# Mutating a nanobody against a THUMP domain-containing protein

The target is a THUMP domain-containing protein from an unclassified Methanosphaera.

Target sequence: MKFKKKINKELLIEFKQTHNPKELDEMLTRFEHDMNKKHLNYFLKESENPFIYFMEYSKPEELIRELEIREEYNLTPVTCVISNMNYITSTILRKIRHKISYNDTFKVNCHINSYTTPKAKNKIEQELTSKLEEIMRIEEDYKKPVWTINVYIVGDITGINIVSRKHNRTSFEISQAIEEANL

Starting nanobody, numbered sequentially rather than by an antibody scheme: QLQLVESGGGLVQAGGSLRLSCTASGRLLYAGWFRQGPGKEREFVASINTFSGSTYYADSVKGRFTISRDNAKNTLYLQMNSLKSEDTAVYYCAKARYVRSGGPLTGPDEYDVWGKGTRVTVSS

Computed backbone of the complex, before any changes:
């Protein structure tokens, strides 16, 4: 079987937190209105956090440009997997293993969106860091990592965003950074 | 654990009206009503994309039924007018697995949370 390259881009959408359900409804309505104006094809999935959504969309550059102007939500390009350490680890490796240079460094940031304690967050970060150091033979750098690996755990869905400083300094970097964050 | 609770079912004469309510324990982005008559499979009645406000209806109920929502109360409504004996069924509220642009989600397998149902009986 021949696998075609699929550019399926998922977005983690985080709406500004509010205690007023009417405000969330208004933000969602404005977001949907903006998408309809652009005639976009999308799939929008809920998460167990009412302020966090995952979306698959057809025209990522237009959506990011248009939606980044609004301060009421943040867009993060992600690859979604089941919230399982092995799937998370294998997805990270698939995306960066062939791009790592000798002496590259990395940092894992976990964003757990629930009432998870800081101790549980740190344990997950430490376990991921240890696995990635062992498999890829690269070291963690807390200040200026070459690879920043953001892991957003929202119940049974995890979004993975990977950013590289290596690609942000060329004329190619803007397009490549968007594509790499969505790999 | 989102939960859905239907109410408003009952016995009504043909030509009459009923309003069904579905109260959710949380926000609904795409939801709808299905019904199941005796010896039949669940069939699509109406749905609403609460994200866009778009509504959709089965041909058999167009012009007679109206779906609506009250997001502040997490409640979905089905106004049923000009009822016929063939509308006799158990009516189920359901929440879809996702919201998409485009046409309605009419298949029961596209919905992952269901209420227990409320019975509507239309007498002649």
């Amino acid at each position: 079987m021949k696998f075609k390259k699929k550019i399926n881009k998922e977005l983690l959408i985080e709406f500004k937190q509010t205690h007023n359900p009417k405000e969330l409804d208004e933000m969602l309505t404005r977001f949907e209105h903006d998408m309809n104006k652009k005639h976009l094809n999308y799939f929008l999935k809920e998460s167990e956090n009412p302020f966090i959504y995952f979306m698959e969309y057809s025209k990522p550059e237009e959506l990011i440009r248009e939606l980044e102007i609004r301060e009421e939500y943040n867009l993060t390009p992600v690859t979604c997997v089941i919230s399982n350490m092995n799937y998370i680890t294998s997805t990270i490796l698939r995306k960066i293993r062939h791009k790592i240079s000798y002496n590259d460094t990395f940092k894992v940031n976990c964003h757990i969106n629930s009432y998870t304690t800081p101790k549980a967050k740190n344990k997950i970060e430490q376990e991921l860091t240890s696995k990635l150091e062992e498999i890829m033979r690269i070291e963690e750098d807390y200040k200026k990592p070459v690879w920043t690996i953001n892991v957003y755990i929202v119940g049974d869905i995890t979004g993975i965003n990977i950013v590289s400083r290596k690609h942000n300094r060329t004329s190619f970097e803007i397009s490549q950074a968007i594509e790499e964050a969505n790999l | 654990q989102l939960q859905l609770v239907e109410s408003g079912g009952g016995l009504v004469q043909a030509g009459g009206s009923l309003r069904l309510s579905c109260t959710a324990s949380g926000r609904l982005l795409y939801a709808g009503w299905f019904r199941q008559g005796p010896g039949k499979e669940r069939e699509f009645v109406a749905s609403i994309n609460t994200f866009s406000g778009s509504t959709y209806y089965a041909d058999s109920v167009k012009g007679r039924f109206t779906i609506s929502r009250d997001n502040a109360k997490n409640t979905l409504y089905l106004q049923m007018n000009s009822l016929k004996s063939e509308d006799t069924a158990v009516y189920y509220c359901a929440k879809a697995r996702y919201v998409r642009s485009g046409g309605p989600l009419t298949g029961p397998d596209e919905y992952d949370v269901w209420g227990k149902g409320t019975r509507v009986t239309v007498s002649s």

Nothing here is measured in a lab: every structure and outcome is a computed prediction.

## Trial 1: F51→R and Y98→M

The binder mutations F51→R in CDR2 and Y98→M in CDR3 are together disfavored by the calculation. Two aromatic rings give way to flexible side chains, one of them charged. Neither design has a reliable placement on the target, so contacts offer no explanation. The starting sequence remains the parent, the best design so far.

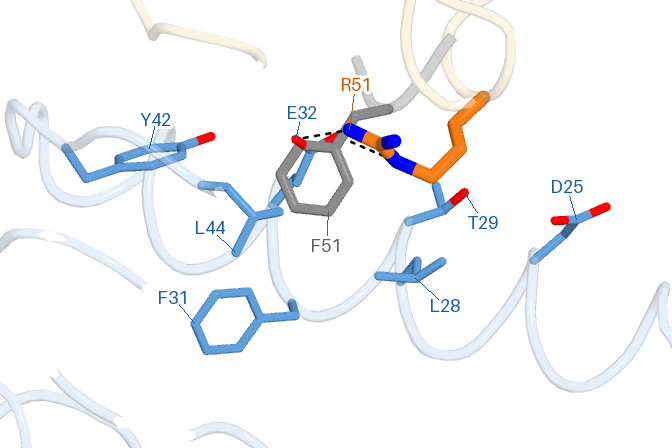
F51→R, with the old side chain in gray, the new one in orange and target residues, including F31, E32 and L44, in blue. These views use one predicted model apiece and draw its polar contacts as dashes; only those that persist from model to model count as bonds in the text.

## Trial 2: S101→W

The calculation disfavors S101→W, which puts a bulky indole in place of a small hydroxyl group in CDR3. The binding geometry is uncertain before and after, leaving the cause open, and the parent keeps its serine.

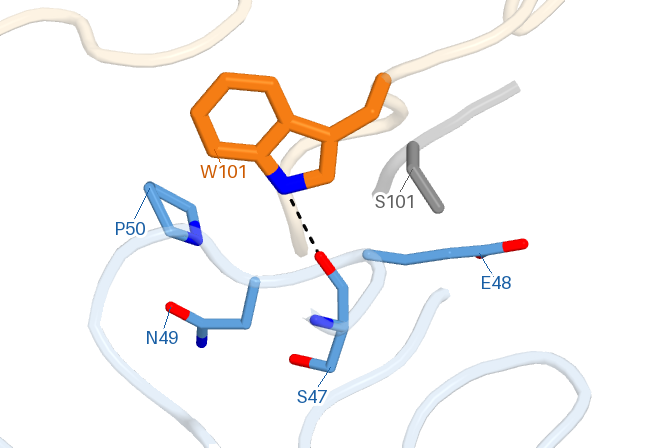
S101→W with target residues S47 to P50, the old binder overlaid on the new pose.

## Trial 3: Y98→S

On its own, Y98→S is disfavored. This CDR3 position retains a hydroxyl but loses its ring. The nanobody still finds no convincing position on the target, so no particular contact can be blamed, and the parent stands.

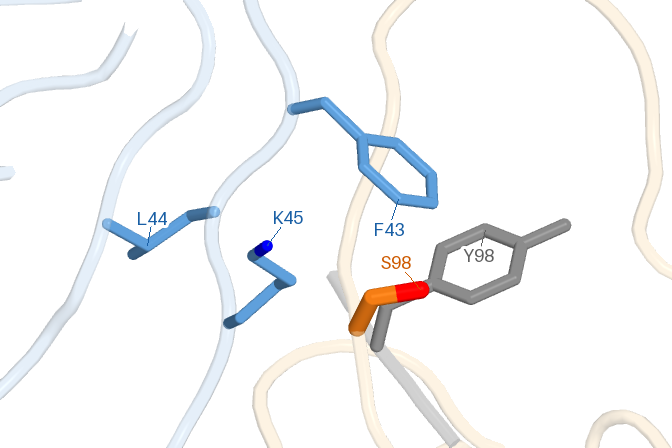
Y98→S beside target residues F43, L44 and K45.

## Trial 4: Y98→S and V99→F

Pairing Y98→S with V99→F is strongly favored by the calculation, and the double mutant becomes the parent. A defined complex emerges, with CDR3 lying along a target strand. Binder S98 rests against target F43 and K45, while binder F99 both packs against target L44 and forms a main-chain hydrogen bond with it.

Since Y98→S alone is disfavored, the gain on that background belongs to F99. Its ring plausibly adds nonpolar contact that steadies the backbone pairing. Whether F99 needs serine beside it is not settled by this comparison.

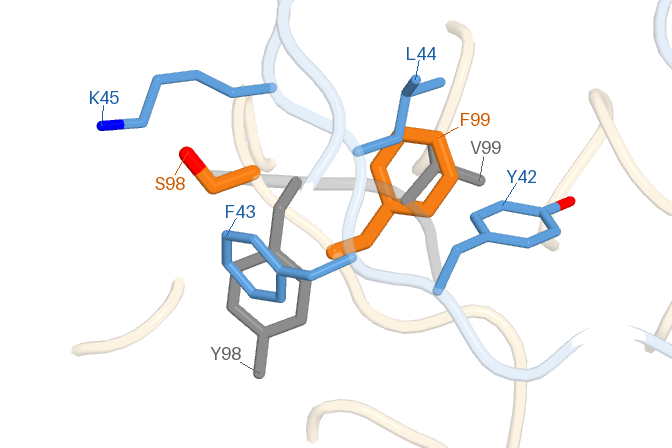
Y98→S and V99→F with target residues Y42 to K45.

## Trial 5: R27→F and S98→F

Introducing R27→F in CDR1 and S98→F in CDR3 is strongly disfavored. In the parent, R27 lies against target L24 and L28, and S98 against target F43 and K45. The variant has no dependable pose. A ring at 98 may crowd the paired backbones, but the loss of arginine could matter as well.

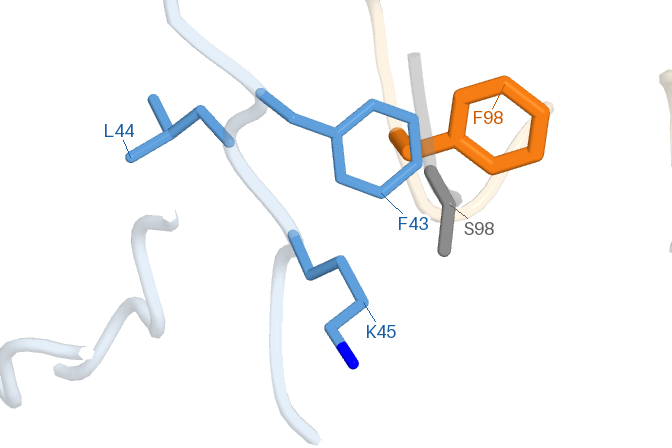
S98→F next to target residues F43, L44 and K45.

## Trial 6: R27→Y and S101→L

The calculation strongly disfavors R27→Y combined with S101→L, and no longer places the nanobody with confidence. The parent's S101 hydrogen-bonds to the backbone of target L40 and Y42, and also meets Y42 through packing and a main-chain bond. Leucine has no hydroxyl to offer this target loop. That is a likely cost, though it cannot be separated from replacing R27 beside target L24 and L28.

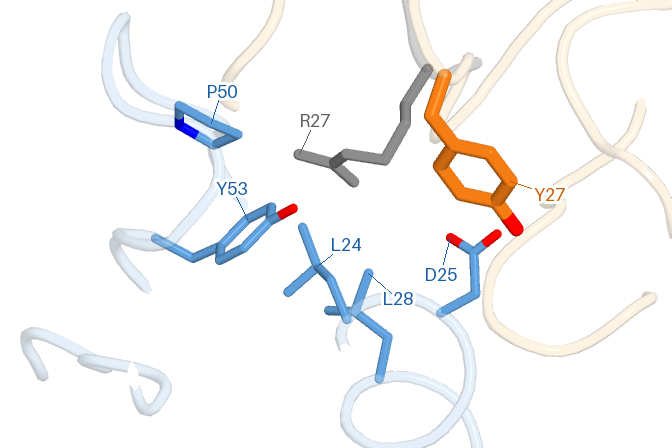
R27→Y near target L24, D25 and L28, with the variant superimposed on the parent's pose.

## Trial 7: L29→R and S101→I

Together, L29→R in CDR1 and S101→I are heavily disfavored. The parent's L29 sits against target E46 and Y53, and arginine brings extra length and a charge to that packing site. Isoleucine, meanwhile, cannot make serine's side-chain hydrogen bonds to the target loop. Either change might explain why the predicted complex becomes uncertain.

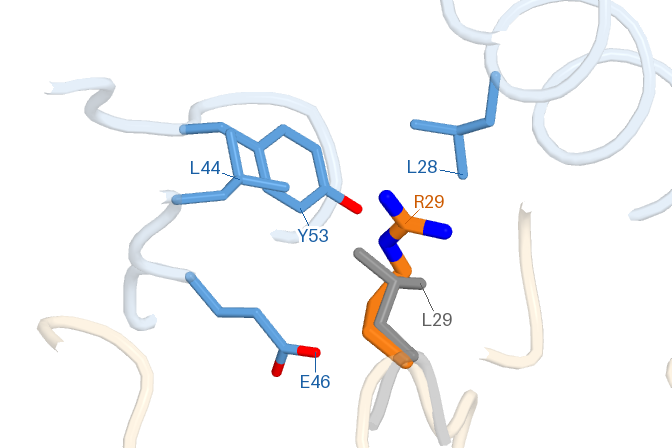
L29→R near target E46 and Y53, with the variant placed in the parent's pose.

## Trial 8: F51→Y

F51→Y adds only a hydroxyl, yet it is strongly disfavored by the calculation. The parent's F51 nestles between F31 and E32 of a target helix and the target's Y42 and L44. With tyrosine, no reliable pose remains. The site probably lacks room for the hydroxyl, or a partner to compensate for removing it from water.

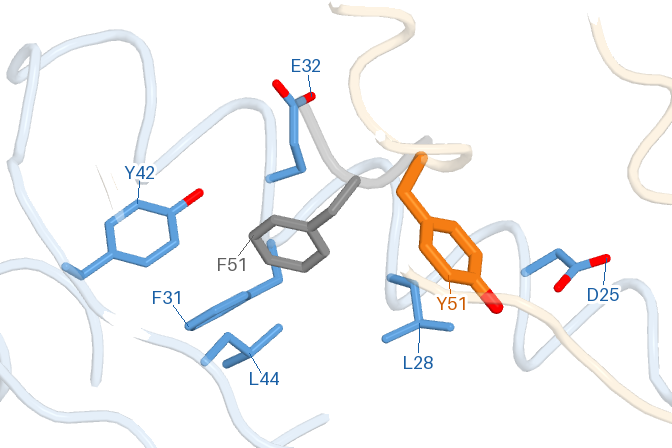
F51→Y among target F31, E32, Y42 and L44, with the variant overlaid on the parent's pose.

## Trial 9: G102→N

The CDR3 mutation G102→N is favored by the calculation. Glycine makes no persistent contact with the target, whereas asparagine hydrogen-bonds to target N41, in the loop that binder S101 already engages. The gain likely comes from extending this run of polar contacts, and reduced backbone flexibility may also help. N102 joins S98 and F99 in the new parent.

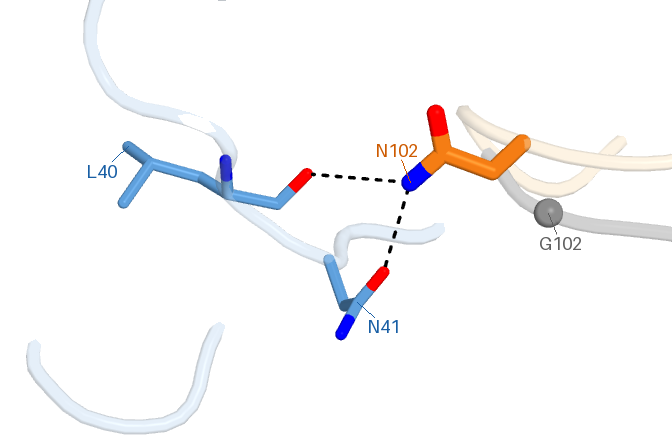
G102→N with target residues L40 and N41.

## Trial 10: F51→A and N102→Q

Combining F51→A with N102→Q is disfavored by a wide margin. In the current parent, F51 contacts target L28, F31, E32 and L44. Alanine instead touches target D25 and L28, and its backbone hydrogen-bonds to T29. Binder N49 gains a hydrogen bond to target E32, and Q102 preserves the one to target N41.

The new polar contacts apparently fail to make up for the ring that bridges helix and strand, although the longer amide at 102 may carry its own cost.

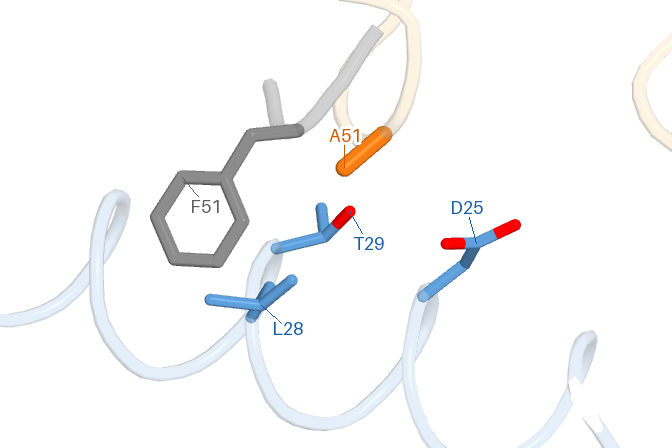
F51→A with target D25, L28 and T29, the old binder superimposed on the new pose.

## Trial 11: A96→V and S98→Y

The calculation strongly disfavors A96→V with S98→Y. In the parent, A96 only grazes target E46 and S98 leans on target F43. With both side chains enlarged, the nanobody loses its defined placement. Crowding along the strand is possible, but neither mutation is isolated here, and tyrosine is preferred to serine at 98 in the starting background.

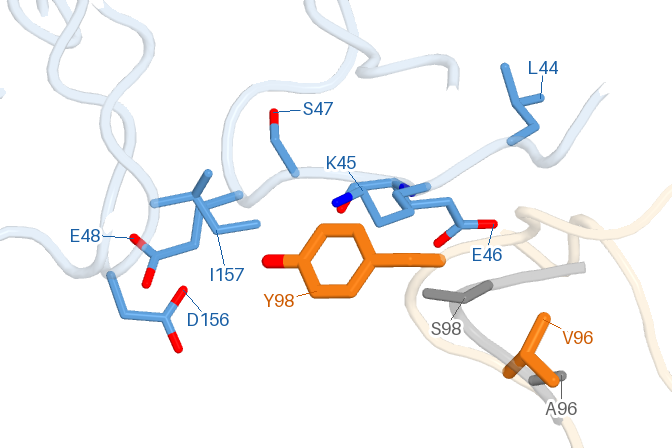
A96→V and S98→Y near target L44 to E48, with the variant set in the parent's pose.

## Trial 12: L29→R and S52→K

L29→R and the CDR2 mutation S52→K are, as a pair, strongly disfavored. Residue 29 leaves target E46 and Y53 for the helix, where arginine forms salt bridges with D25 and E32, hydrogen-bonds to T29 and the D25 backbone, and touches L28. Residue 52 moves from target E32 to N36.

The rearrangement spreads. Binder F51 gains target T29 but loses F31 and L44, binder F99 picks up target Y42, and N102 loses its bond to target N41. New salt bridges seem a poor exchange for the original seating of F51 and its neighbors at the interface.

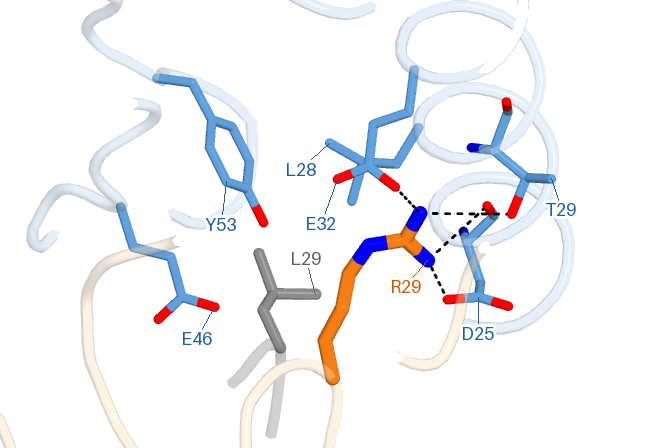
L29→R with target residues including D25, E32, E46 and Y53.

## Trial 13: K95→T

K95→T, near the start of CDR3, is disfavored by the calculation. Lysine forms a salt bridge with E46 on the target strand, while the short, neutral threonine makes no lasting contact. Loss of that charge pair is the simplest explanation, and the parent keeps K95.

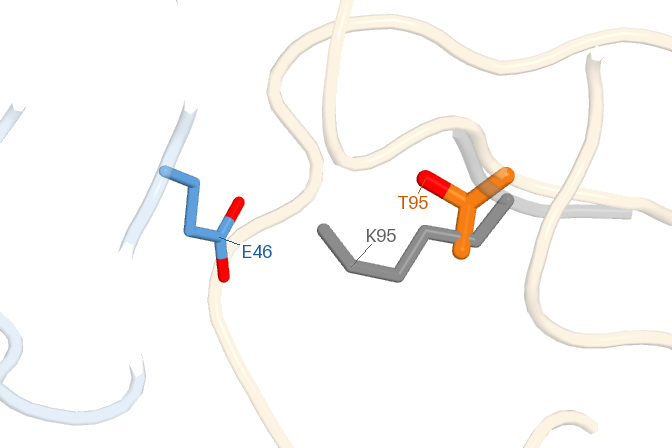
K95→T and target residue E46.

## Trial 14: F99→I

The calculation heavily disfavors F99→I. Isoleucine retains the main-chain hydrogen bond with target L44 but not the packing against it, and binder F51 loses contact with target F31. A new salt bridge between binder R97 and target D156 does not compensate. Hydrophobicity alone thus appears insufficient at 99, where a flat ring may reach surface that a β-branched side chain cannot.

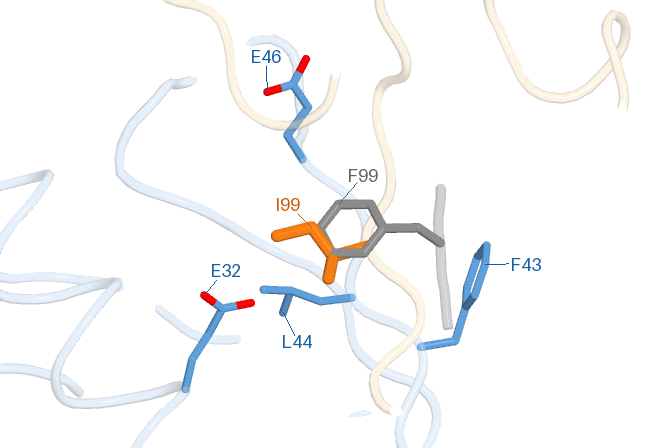
F99→I with target residues E32, F43, L44 and E46.

## Trial 15: S98→Y and F99→V

The reversions S98→Y and F99→V are strongly disfavored. They replace the residues that meet target F43 and L44, leaving N102 as the only difference from the start, and the pose is again unreliable. N102 by itself evidently cannot establish the modelled interface.

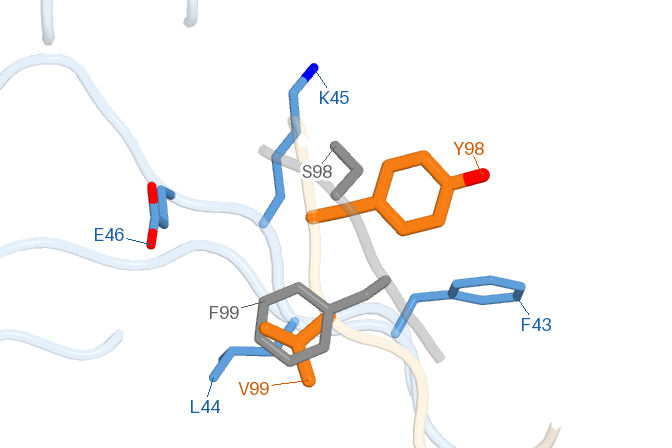
S98→Y and F99→V alongside target residues F43 to E46.

## The design carrying Y98→S, V99→F and G102→N

The best design overall is the parent established in trial 9. It is strongly favored over the start by the calculation, although confidence in its predicted interface is only moderate.

Final sequence: QLQLVESGGGLVQAGGSLRLSCTASGRLLYAGWFRQGPGKEREFVASINTFSGSTYYADSVKGRFTISRDNAKNTLYLQMNSLKSEDTAVYYCAKARSFRSNGPLTGPDEYDVWGKGTRVTVSS

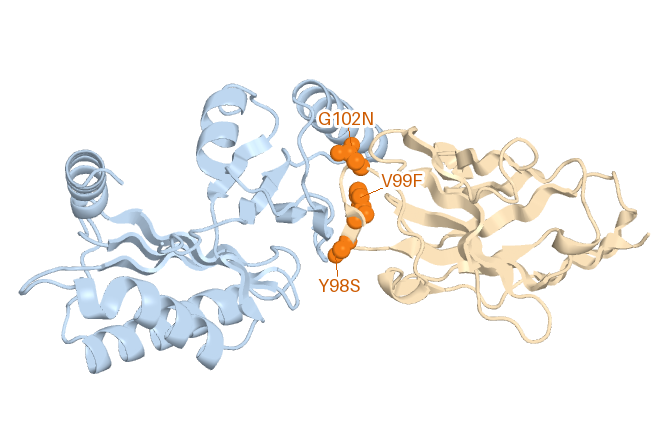
The whole final complex, with the target in pale blue, the binder in pale orange and side chains that differ from the start as orange spheres.

## What the predictions favor against this target

The predictions favor a CDR3 that follows the target's loop and strand from L40 to E46, with binder R97, F99 and S101 making main-chain hydrogen bonds to target E46, L44 and Y42, respectively. The clearest side-chain preferences are phenylalanine at 99 against target L44, and phenylalanine at 51 between the target's helix and strand. A long, positive side chain at 95 complements target E46, and asparagine at 102 supplies a hydrogen bond to target N41.

Small serines at 98 and 101 and a nonpolar leucine at 29 also suit the modelled interface, though the evidence for them comes mostly from paired mutations. The predictions argue against a hydroxyl on the ring at 51, valine or isoleucine at 99, bulky hydrophobic residues at 101, and new salt bridges gained at the expense of the two phenylalanines' packing.